Interviewer: The target is a DUF4397 domain-containing protein from Lacibacter: MNRTSMKKDRKQLLQLFLLLGVVSSLFYSCKKDMVRGAQMQVHVVNASVGSGSIELLQNLRSIGSFSYLTGLSANAAYRNVDSGFNDYRLRLSNTELAKWFFTNTSGRYSFFICDTATSSKLKYFFLEDAFDTTGLGKQSKIRLVHTSPDADVLELLTTKPSNLLEDSVLVSERAYDGNATATELATTSTFQNFYADTTVFIKLRKKTSGAILKQYQLQFTKGAVYSILVKGYAAKTDADSLSLSVIKHN

The starting binder is a nanobody: QVQLQESGGGLVQAGGSLRLSCAASGITISDYVVAWYRQTPGKQRERIAIILNSGITAYVDSVKGRFTISRDDAKNTMYLQMNSLIPEDTAVYYCNLGSTSTHSGDVFWGRGTQVTVSS

Where do they meet?

Designer: All structures and binding effects here are computed, not measured. Numbering each chain sequentially, the target site comprises strand residues Asp167, Phe201, Lys203 and Leu213 through Leu218, plus loop residues Leu164 through Glu166 and Ile212.

In the binder's CDR3 loop, Ser99 and Gly105 make backbone hydrogen bonds to target Gln215, as Ser101 does to Gln217, while Asp106 forms a salt bridge with target Lys214. CDR1's Val33 rests on target Phe201, and CDR2's Ile50, Leu52 and Ala58 gather around target Leu165. The framework also makes contact.

Interviewer: Would ordering Thr57→Ile, Ala58→Asp and Thr102→Ser together give me a better binder?

Designer: No, a predicted equivalent, so the starting design remains the current lead. In CDR2, position 57 loses a faint contact with target Leu165, while Asp58 packs there as alanine does. In CDR3, either residue at 102 grazes target Tyr216, Gln217 and Leu218.

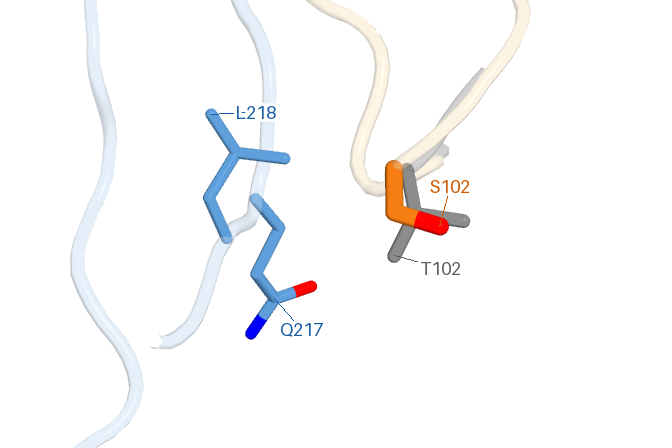
Thr102→Ser, with the old side chain gray, the new one orange, and target Gln217 and Leu218 blue. Throughout, dashed lines are the polar contacts of just the one model drawn; some don't hold up in repeat predictions, and the text doesn't count them.

Interviewer: Does the Ser101→Tyr mutant still hold the target as well?

Designer: No, it is predicted to hold less well. The backbone bond to target Gln217 survives, and binder Ile50 gains packing against target Leu164, so the contacts don't explain the decline.

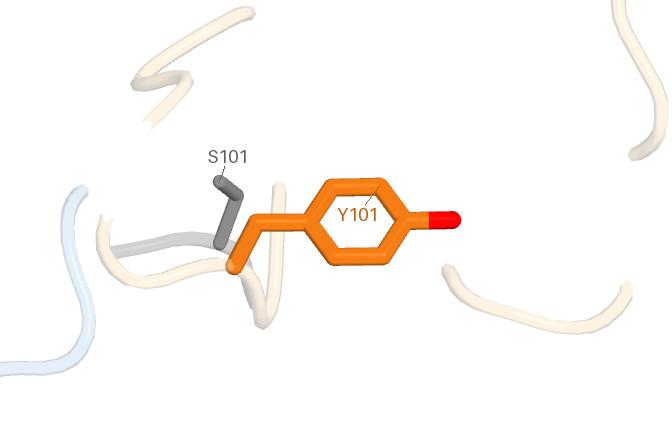
Ser101→Tyr in close-up.

Interviewer: Does Tyr59→Met with Thr102→Lys reduce the hold?

Designer: No, the modelled hold becomes firmer, making this the current lead. CDR2's Met59 brushes target Leu165, where tyrosine has no steady contact, and Lys102 keeps threonine's light touch on target Tyr216 through Leu218. Neither change can be credited alone.

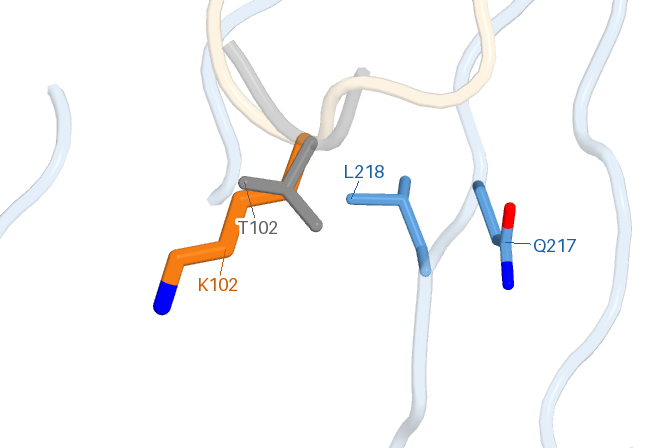
Thr102→Lys beside target Gln217 and Leu218.

Interviewer: If we introduce Gly98→Leu, Thr100→Ala and His103→Asp in CDR3, should we expect improvement?

Designer: Yes, improvement is expected, and all three carry forward. Glycine hardly reaches target Gln215, whereas Leu98 packs against it and Ile212. Position 100 still skims target Phe201 and Gln217, and 103 skims Tyr216. Leucine may fill a gap, though this mutant doesn't isolate its effect.

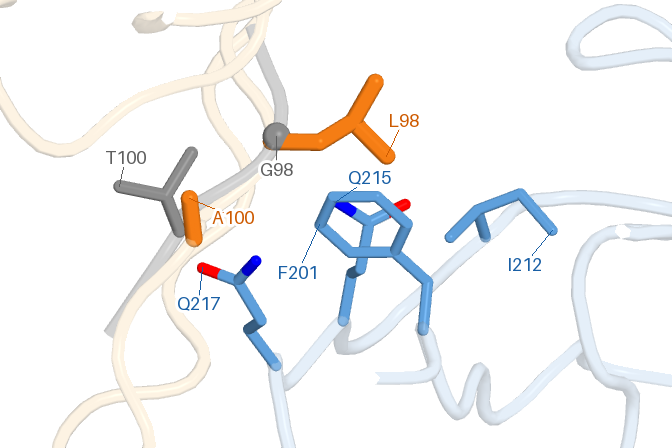
Gly98→Leu and Thr100→Ala with target Phe201, Ile212, Gln215 and Gln217.

Interviewer: Is Ala58→Leu predicted to strengthen or weaken binding?

Designer: Predicted to weaken it greatly. Alanine sits against target Leu165, but with leucine no reliable binding arrangement emerges. Aspartate is tolerated here in the earlier combination, so the trouble may be leucine's particular bulk and shape.

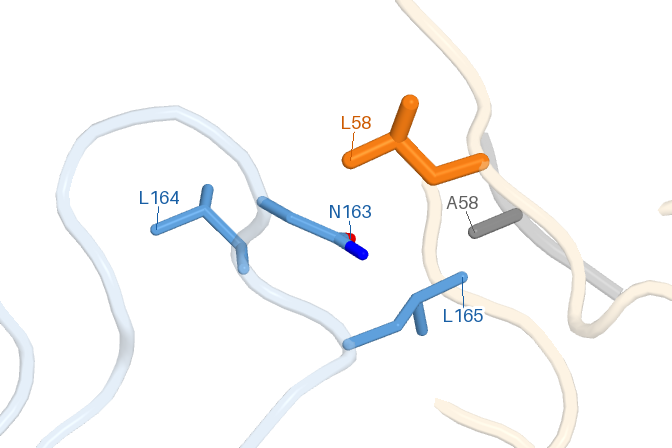
Ala58→Leu with target Asn163, Leu164 and Leu165.

Interviewer: Claim: a mutant with Val33→His and Lys102→Met binds about as well as the current lead. True or false?

Designer: False; predicted binding is far worse. His33 keeps the contact with target Phe201 and adds a hydrogen bond to Gln217, and Met102 settles more closely against target Leu218. But binder Leu52 leaves Phe201, and Ser99 and Ser101 lose their backbone bonds to the target. The new contacts seem to cost more valuable ones.

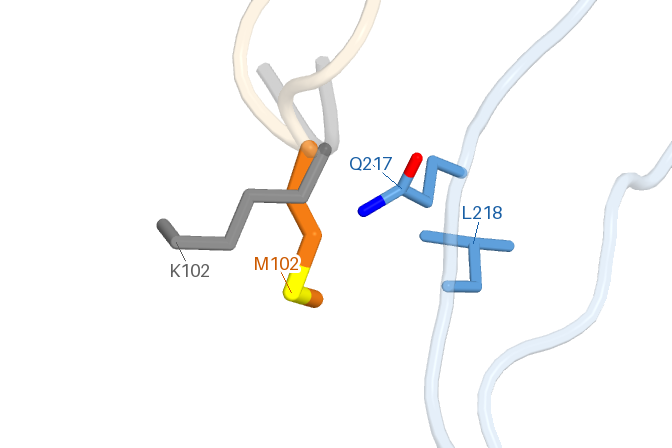
Lys102→Met beside target Gln217 and Leu218.

Interviewer: Would ordering Leu52→Ile with Gly105→Asp get me a better binder?

Designer: No, a much worse one by prediction. In the current lead, Leu52 lies against target Leu164 and Phe201, and Gly105 pairs with Gln215's backbone; the mutant cannot be placed confidently. A side chain at 105 might crowd that pairing, or isoleucine's branching might spoil the packing.

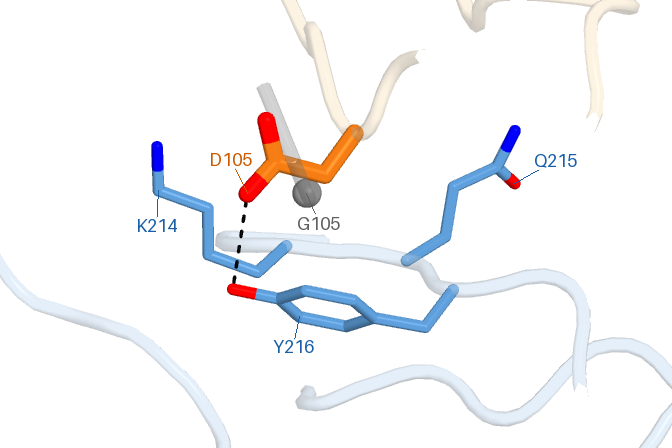
Gly105→Asp with target Lys214, Gln215 and Tyr216.

Interviewer: Does Lys102→Trp hold on as well as before?

Designer: No, its computed hold is far poorer. Lysine only grazes target Tyr216 through Leu218, yet tryptophan leaves no dependable pose. Threonine, serine and lysine all fit, suggesting that a large, rigid ring lacks room.

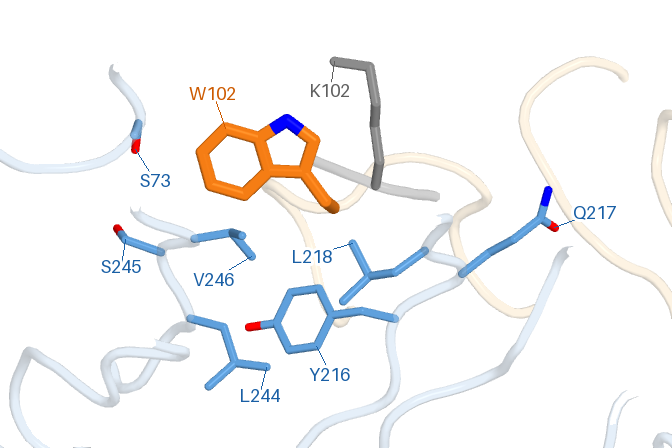
Lys102→Trp with target residues including Tyr216, Gln217 and Leu218.

Interviewer: Does Ser104→Tyr loosen the binder's grip?

Designer: No, the predicted grip tightens, and this becomes the current lead. Either side chain at this CDR3 position only brushes target Gln215 and Tyr216. Elsewhere, binder Ala100 gains packing against target Gln217, while binder Val107 loses it against Leu213. The benefit may come indirectly, through how the loop sits.

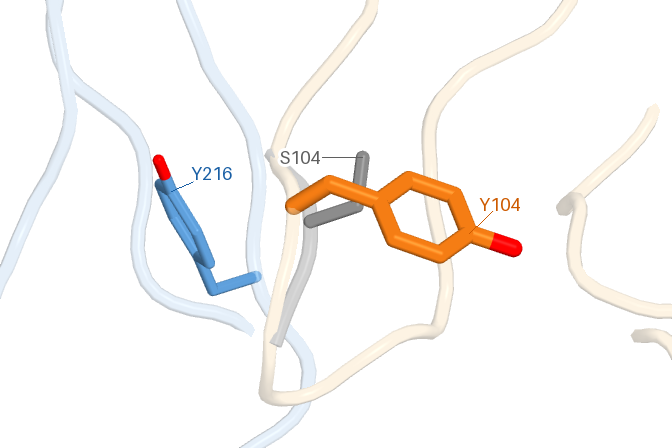
Ser104→Tyr beside target Tyr216.

Interviewer: With Ser101→Ile and Gly105→Trp, should we expect the binder to improve?

Designer: No, expect a steep decline. The original residues pair backbone to backbone with target Gln217 and Gln215, and the mutant has no convincing placement. Bulk at either position may obstruct the close approach those bonds need.

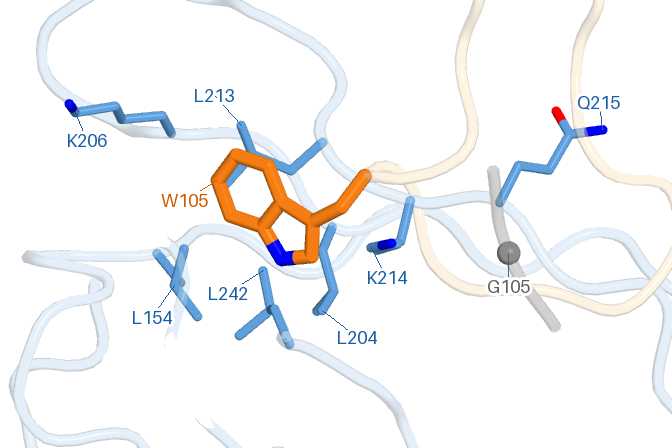
Gly105→Trp overlaid on the current lead's pose, with target residues including Leu213, Lys214 and Gln215.

Interviewer: Is Ser54→Thr predicted to strengthen or weaken binding?

Designer: Neither; predicted binding stays about the same, and serine stays. This CDR2 position has no lasting target contact either way, which probably makes an extra methyl group unimportant.

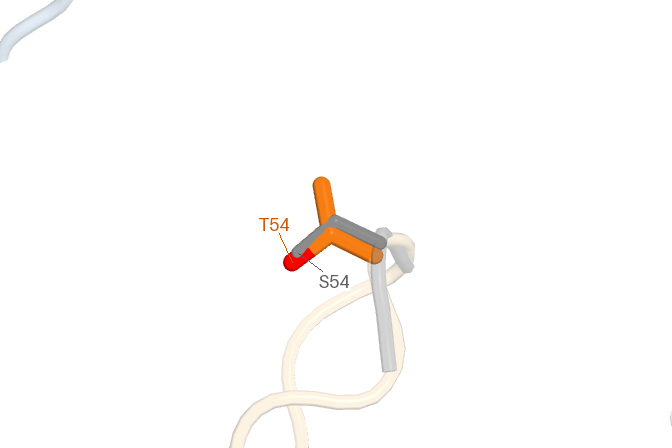
Ser54→Thr in close-up.

Interviewer: True or false: the Asp103→Met mutant and the current lead bind about equally?

Designer: False; the mutant is modelled to bind far worse. Aspartate just skims target Tyr216, yet methionine yields no trustworthy complex. So faint a contact doesn't explain it; perhaps the loop's shape depends on a polar residue here.

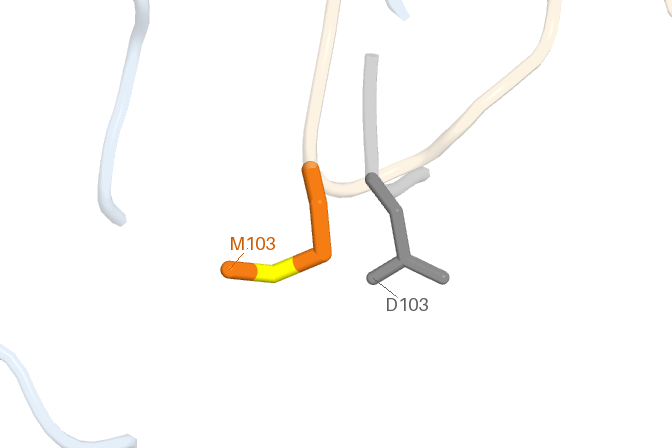
Asp103→Met in close-up.

Interviewer: Would I get a better binder by ordering Asp31→Asn, Leu98→Ala and Tyr104→Ser?

Designer: No, a worse one is predicted. CDR1's position 31 still lacks steady contact, Ala98 still packs against target Gln215, and 104 keeps its light contacts. Binder Arg47 gains a hydrogen bond to target Leu164's backbone, but binder Ile50 loses its packing against Leu164, as Ala100 does against Gln217. That last loss fits the removal of Tyr104, though the other changes may contribute.

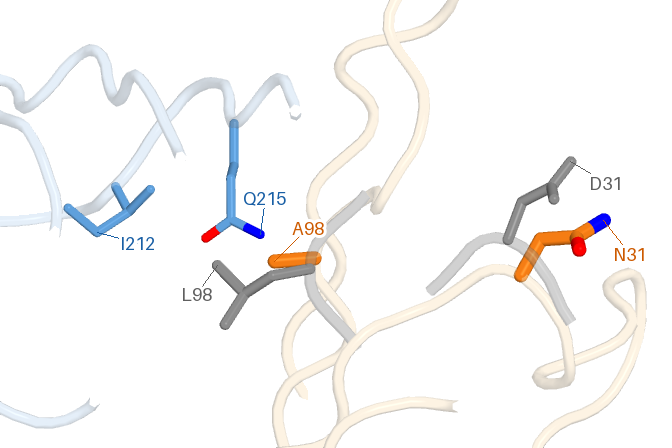
Leu98→Ala and Asp31→Asn, with target Ile212 and Gln215.

Interviewer: Does Tyr104→Glu with Gly105→Trp hold the target as well as the current lead?

Designer: No, it is expected to hold far less well. Tyr104's light touch on the target and Gly105's backbone bond to Gln215 give way to an uncertain pose. Every mutant replacing Gly105 so far fares badly, but each carries another change too.

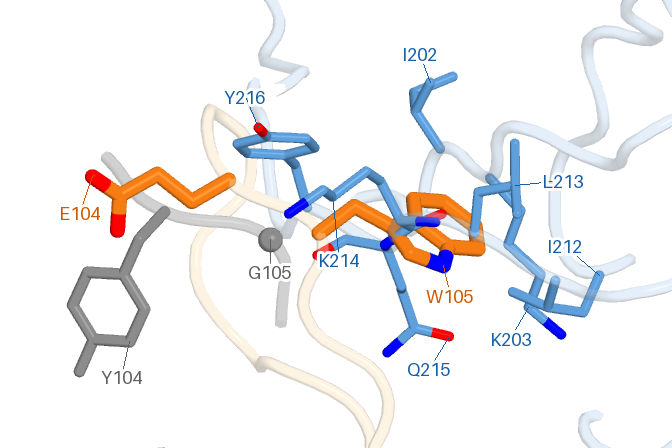
Gly105→Trp and Tyr104→Glu overlaid on the current lead's pose, with target residues including Lys214, Gln215 and Tyr216.

Interviewer: Does Leu98→Val reduce the hold?

Designer: Yes, the predicted hold drops sharply. Leucine rests on target Gln215, while valine gives no reliable pose. Glycine and alanine both permit one, so smaller size alone is an unlikely cause. Valine's branching next to the backbone may disturb the loop.

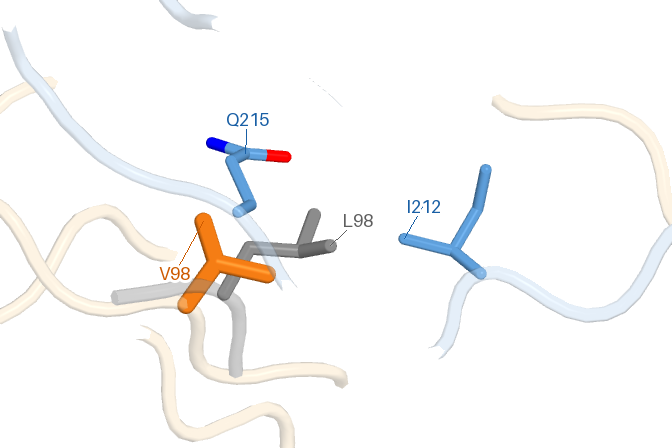
Leu98→Val with target Ile212 and Gln215.

Interviewer: If we introduce Ala100→His and Ser101→Val, should we expect improvement?

Designer: No, expect a large decline. Ala100 packs against target Gln217 and Ser101 bonds to its backbone, but the mutant finds no well-defined position. Either larger side chain could crowd that stretch.

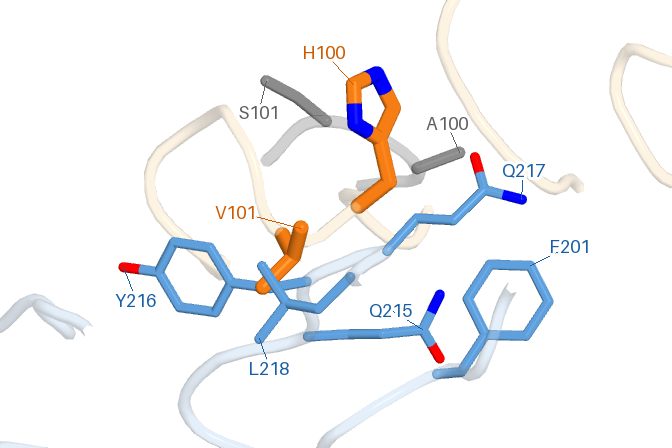
Ser101→Val and Ala100→His overlaid on the current lead's pose, with target Phe201 and Gln215 through Leu218.

Interviewer: Which design is best overall?

Designer: The one carrying Tyr59→Met, Gly98→Leu, Thr100→Ala, Thr102→Lys, His103→Asp and Ser104→Tyr. It is predicted to bind far better than the start, with a confidently modelled interface: QVQLQESGGGLVQAGGSLRLSCAASGITISDYVVAWYRQTPGKQRERIAIILNSGITAMVDSVKGRFTISRDDAKNTMYLQMNSLIPEDTAVYYCNLLSASKDYGDVFWGRGTQVTVSS

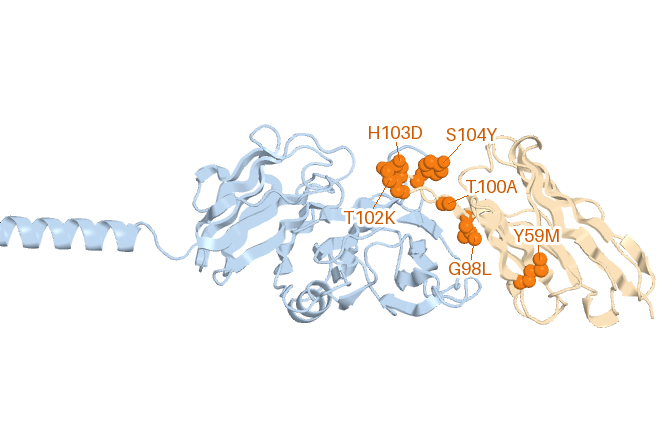
The final complex, with the target pale blue, the binder pale orange and the changed side chains as orange spheres.

Interviewer: What does this target want from a binder?

Designer: The predictions favor a CDR3 lying along the target's strand, with backbone bonds from Ser99 and Gly105 to Gln215 and from Ser101 to Gln217. Acidic Asp106 and nonpolar Val107 meet target Lys214. The binder's hydrophobic Val33, Ile50, Leu52 and Ala58 cover target Leu164, Leu165 and Phe201, and framework Arg47 bonds to Leu165's backbone.

Within CDR3, they favor leucine at 98, small residues at 100, 101 and 105, polar ones at 102 and 103, and tyrosine at 104, though the evidence for 100 and 105 comes only from combined changes. They argue against leucine at 58, valine at 98, tyrosine at 101, tryptophan at 102 and methionine at 103, and against adding side-chain contacts at the expense of the backbone pairing.